User: The target is a group-specific protein from Bacillaceae, with this sequence: MFDPTAYENIKVVLEGIVYENDLQGEILVIERNDLVNLADLSRSFNITFTHKDDIQHKVQVKIGLLSTFKQIASEWMTIHEQPGAGFSITFVINEALNEVLVKRMNKYMKQRTIGLFDVQWKKVIYSDQTINYEFLLQKNTILTENIMDEIPSIITLAIDILVSIDDMI

The starting minibinder is: MTFTARELLRGLARVRERDPFASPSAEVYLRYLERRAERGEGISADLLRRERRGTSDPGLREFVTELIERLEASR

Expert: All structures and outcomes here come from computation rather than from an assay.

User: How does a mutant with A26G, Y29F, R50K and S74L bind compared with the starting sequence?

Expert: It is predicted to bind far more tightly and becomes the parent sequence. R50 only grazes target I30, whereas K50 forms a salt bridge with target E31. F29 keeps the tyrosine's contact with target Y19 and adds R32, which G26 also brushes. L74 stays off the interface. Elsewhere, binder S25 gains a hydrogen bond to target R32, R36 pairs with target D22, and L47 settles against target I30, while P24 loosens from target V12. No single substitution can take the credit.

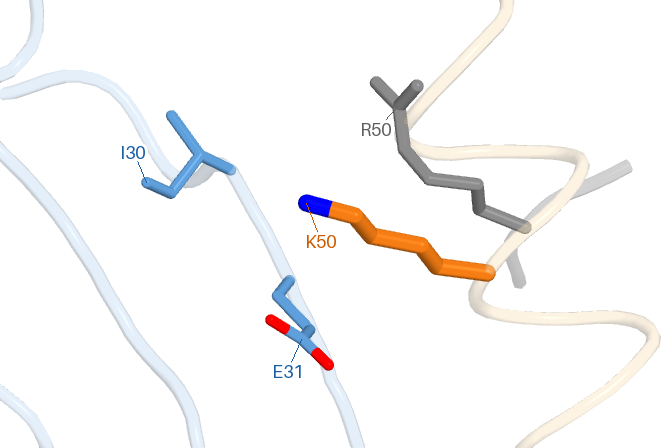
R50K beside target I30 and E31, with the old side chain gray, the new one orange and target residues blue. Only one of the repeated predictions is pictured each time, with dashes for its possible hydrogen bonds; the text goes by what most predictions agree on, which may be fewer bonds.

User: Would R39Y, E41S and L47K disrupt binding?

Expert: Yes, predicted binding is much weaker. Y39 still touches target L23 but loses arginine's hydrogen bond to its backbone. K47 trades leucine's packing against target I30 and E31 for a hydrogen bond to the V29 backbone. The binder's K50 salt bridge and its S25 and F29 contacts with target R32 also disappear. These losses apparently outweigh removing E41's negative charge from beside target D22.

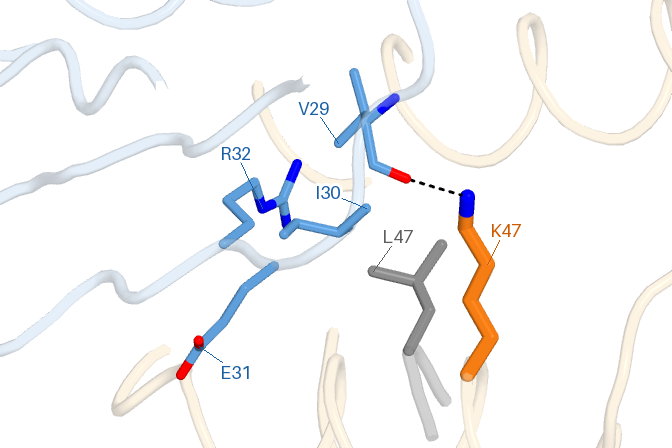
L47K with target V29, I30, E31 and R32.

User: What happens with R36E alone?

Expert: Predicted binding gets far weaker, and the binder has no reliable placement. R36 forms a salt bridge with target D22 and lies against L23. Glutamate would turn that attraction into repulsion, the likely cause.

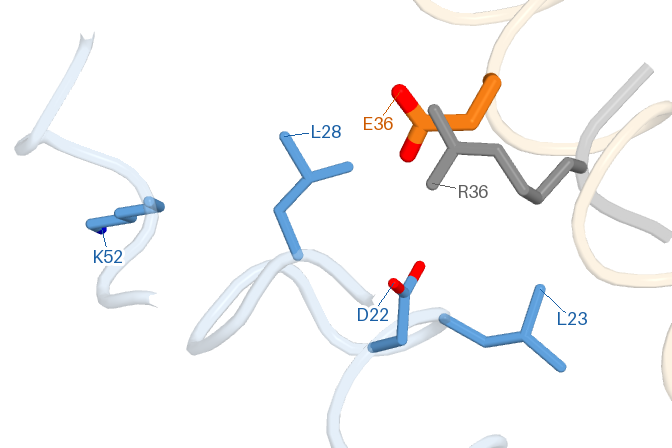
R36E with target D22, L23 and L28.

User: Rate R35H, E41N, L47M and K50I together as positive, negative or null for affinity.

Expert: Strongly negative, most likely, with no trustworthy complex predicted. In the parent sequence, R35 pairs with target E20 and K50 with target E31. Mostly neutral histidine and nonpolar isoleucine are poor replacements for those charges, although the changes at 41 and 47 may also contribute.

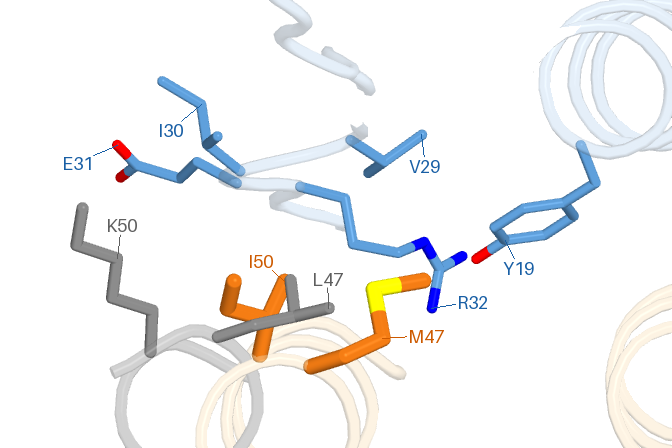
K50I and L47M near target I30, E31 and R32.

User: How does R70Q compare with the parent sequence?

Expert: It is predicted to bind much more weakly. Neither arginine nor glutamine at this helix 4 position contacts the target steadily, so the interface does not explain the drop.

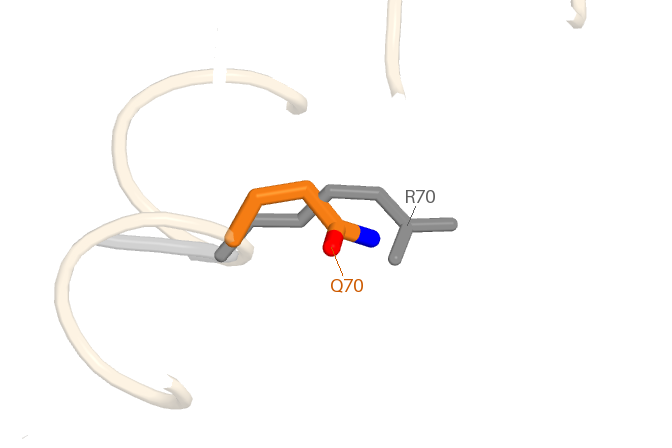
R70Q, with no target residue close enough to draw.

User: Would T65E disrupt binding?

Expert: No, it enhances predicted binding and is carried forward. Position 65, also in helix 4, has no lasting target contact with either residue. Binder S56 gains packing against target V36, so the benefit may be indirect.

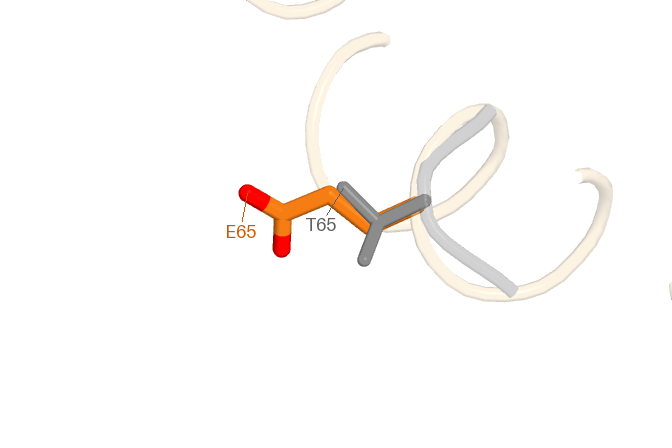
T65E, with no target residue within drawing range.

User: What if we go with S25V, R35F, R39Y and L60F?

Expert: Predicted binding falls sharply, leaving the arrangement uncertain. Valine cannot make serine's side-chain hydrogen bonds to target E15 and R32, and aromatic rings cannot reproduce R35's salt bridge to target E20. R39's bond to the target L23 backbone is also at risk, while L60 only skims target R32. Lost polar contacts are a plausible cause.

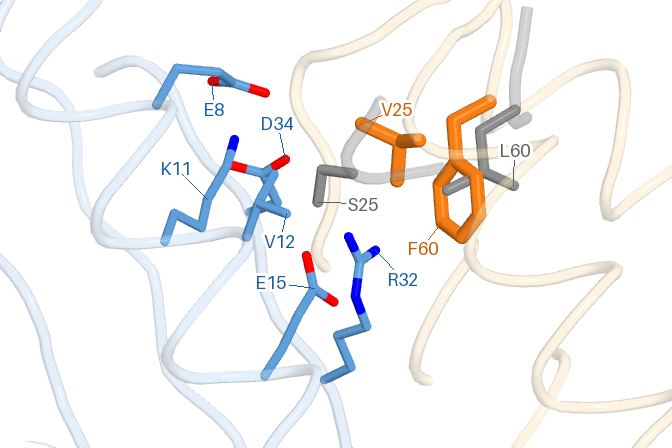
S25V and L60F laid onto the parent's pose, near target E15, R32 and D34.

User: How would you rate R35K for affinity?

Expert: Negative, most likely. Lysine keeps the contact with target L23 but loses the salt bridge to E20, and binder S56 loses its packing against target V36. Positive charge alone seems insufficient here, perhaps because arginine's longer reach and broad guanidinium group are needed.

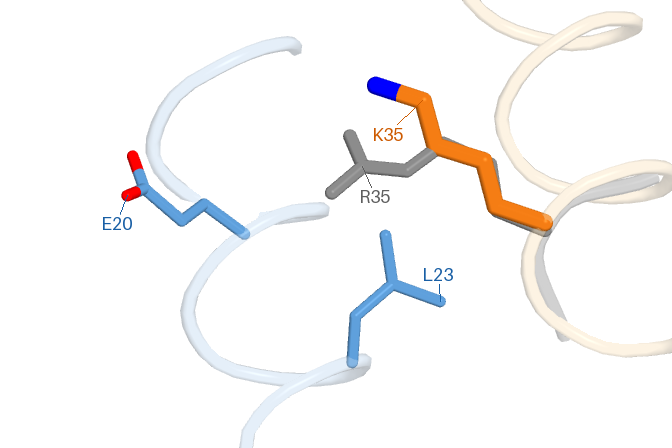
R35K with target E20 and L23.

User: Describe binding with E7V, S23D and V28A.

Expert: This mutant is predicted to bind far more weakly than the parent sequence. D23 brings a negative charge close to target D34, where serine has no steady contact. A28 only brushes target E15 and Y19, which valine rests against, and position 7 stays off the interface. Repulsion or lost packing could be responsible.

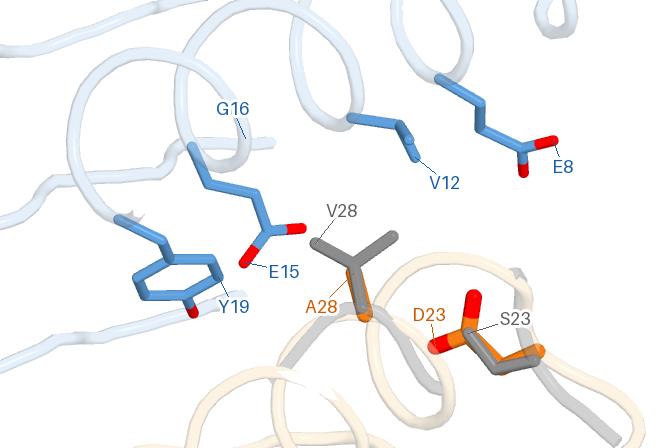
V28A and S23D, with target V12, E15 and Y19 among the residues drawn.

User: Would Y32F, L47F, K50R and S56R disrupt binding?

Expert: Yes, severely in the prediction, which finds no dependable binding mode. Y32 lies against target Y19, D22 and L23 and hydrogen-bonds to D22, a bond that phenylalanine's side chain cannot make. S56 sits snugly along target D34 to V36, where arginine may be too bulky. The larger residues at 47 and 50 could also disturb the contacts around target E31.

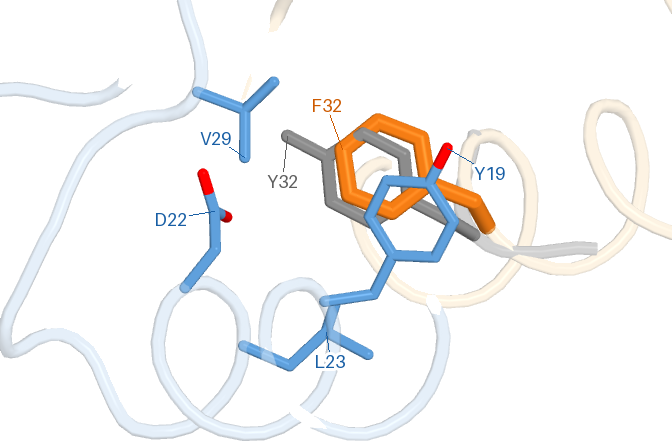
Y32F laid onto the parent's pose, beside target Y19, D22 and L23.

User: What happens with G26A, F29L, L47N and E51L?

Expert: Predicted binding gets much weaker, and the complex is poorly defined. G26, F29 and E51 all border target R32. L51 cannot keep the salt bridge to it, and L29 lacks the ring that spans target Y19 and R32. Polar N47 probably suits target I30 less well than leucine does.

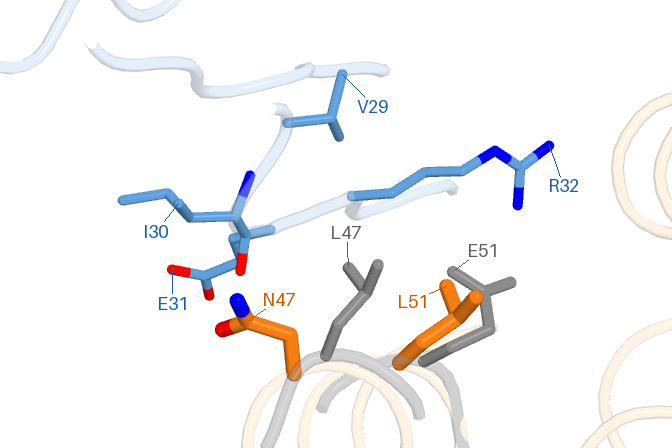
L47N and E51L laid onto the parent's pose, near target I30, E31 and R32.

User: Are F29Y, R35E, R39F and T55A together positive, negative or null?

Expert: Strongly negative for affinity, most likely. Y29 retains the contacts with target Y19 and R32, and A55 grazes target D34 as threonine does. E35 and F39 still touch target L23, but the E20 salt bridge and the hydrogen bond to the L23 backbone are gone. Binder L47 and S56 also lose some packing. The result fits a need for arginine at 35, without isolating it.

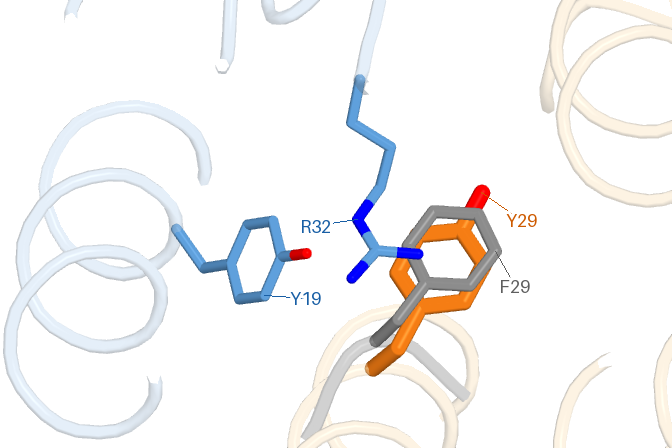
F29Y with target Y19 and R32.

User: How does R14E compare with the parent sequence?

Expert: Its predicted binding is about the same, and it is not kept. Neither residue at this helix 1 position engages the target, which may be why the charge reversal is tolerated.

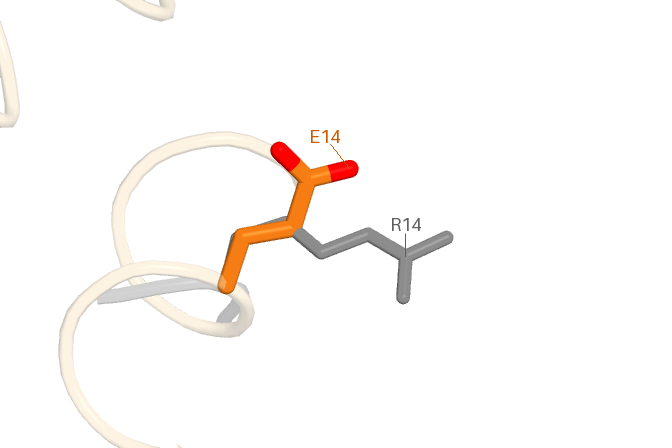
R14E, with no target residue near enough to show.

User: Would P24A, V28A, L47A and L60Y disrupt binding?

Expert: Yes, predicted binding drops steeply, with no convincing placement. The alanines trim side chains that meet target V12, E15 and Y19, and the strand at I30 and E31. Tyrosine adds bulk at 60, near target R32. Lost packing may matter, but the effects cannot be separated.

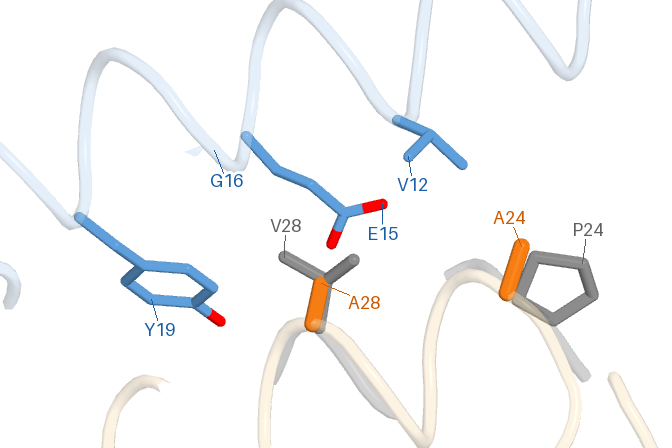
V28A and P24A with target V12, E15 and Y19.

User: What happens if we choose S25R, Y32L, R36I and L47N?

Expert: Predicted binding becomes far weaker, and the binder's position is unresolved. L32 and I36 can supply neither the hydrogen bond nor the salt bridge to target D22. R25 may crowd serine's place between target E15 and R32, and N47 again puts a polar group by target I30.

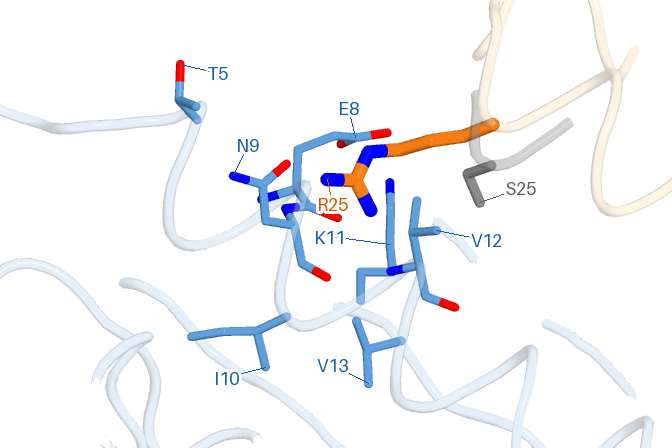
S25R laid onto the parent's pose, near target E8, K11 and V12.

User: Rate D19H, V28A and P58V for affinity.

Expert: Positive, most likely, and this mutant becomes the parent sequence. A28 keeps valine's contact with target E15 but gives up Y19. Binder positions 19 and 58 make no steady contact before or after. S25 gains a backbone hydrogen bond to target R32, while S56 loses one of its bonds to target D34. These shifts do not clearly explain the gain, but they show that alanine is tolerated at 28. The earlier V28A mutants may therefore owe their losses to the accompanying substitutions.

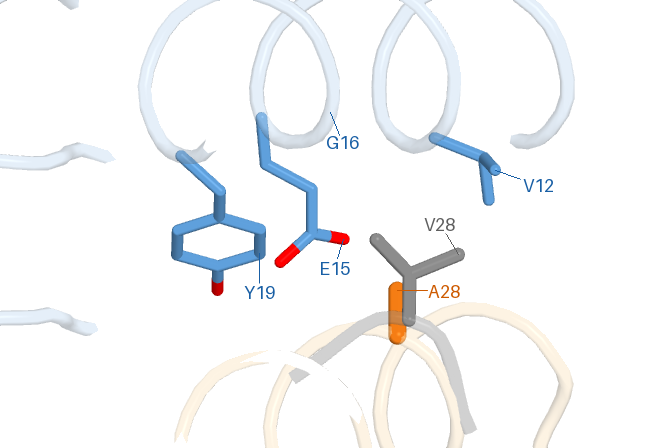
V28A with target V12, E15, G16 and Y19.

User: How does a mutant with S25R, R35L, R36K and R39Y bind?

Expert: Far more weakly than the parent sequence, according to a prediction that yields no reliable complex. All three arginines lining target L23 are replaced. L35 cannot pair with target E20, and K36 may reach target D22 less well. R25 could also upset serine's hydrogen bonds to target E15 and R32.

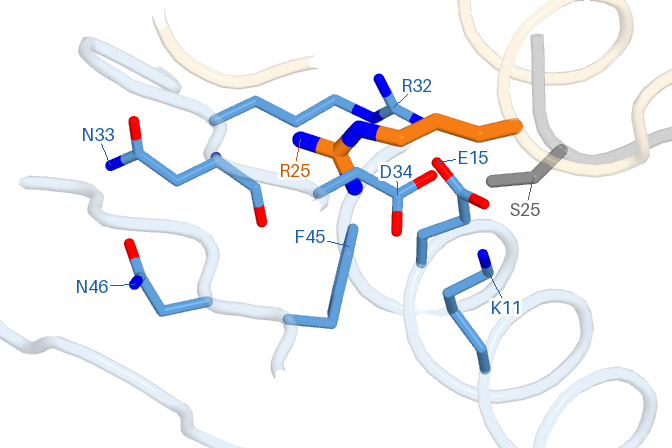
S25R laid onto the parent's pose, near target E15, R32 and D34.

User: Which design is best overall, and what does this target want?

Expert: The best carries A26G, Y29F, R50K, S74L, T65E, D19H, V28A and P58V. It is predicted to bind far better than the starting sequence, with a confidently modelled interface: MTFTARELLRGLARVRERHPFASPSGEAFLRYLERRAERGEGISADLLRKERRGTSDVGLREFVEELIERLEALR

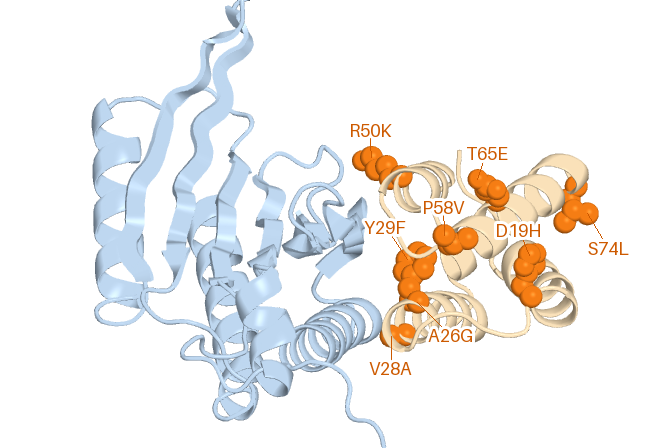
The final complex, with the target pale blue, the binder pale orange and side chains that differ from the start as orange spheres.

Against the target's helix, the predictions favor arginines at binder positions 35 and 36, pairing with target E20 and D22 and flanking L23. Single substitutions support both: even lysine at 35 weakens predicted binding, and glutamate at 36 weakens it greatly.

The other preferences are less certain because they rest on combined substitutions. On helix 2, the predictions favor a small hydrogen-bonding serine at 25, aromatic rings at 29 and 32 against target Y19, tyrosine's hydroxyl for target D22, and arginine at 39 beside L23. Either alanine or valine can serve at 28. Along the target's strand, they favor leucine at 47 against I30, lysine at 50 for E31, glutamate at 51 for R32, and G54 and S56 bonding backbone to backbone with D34.

They disfavor new negative charges near target E20, D22 or D34, bulky residues at 25 or 56, and replacing salt-bridge partners with nonpolar side chains. Positions away from the interface also need care, since the predictions favor glutamate at 65 and arginine at 70 although neither contacts the target steadily.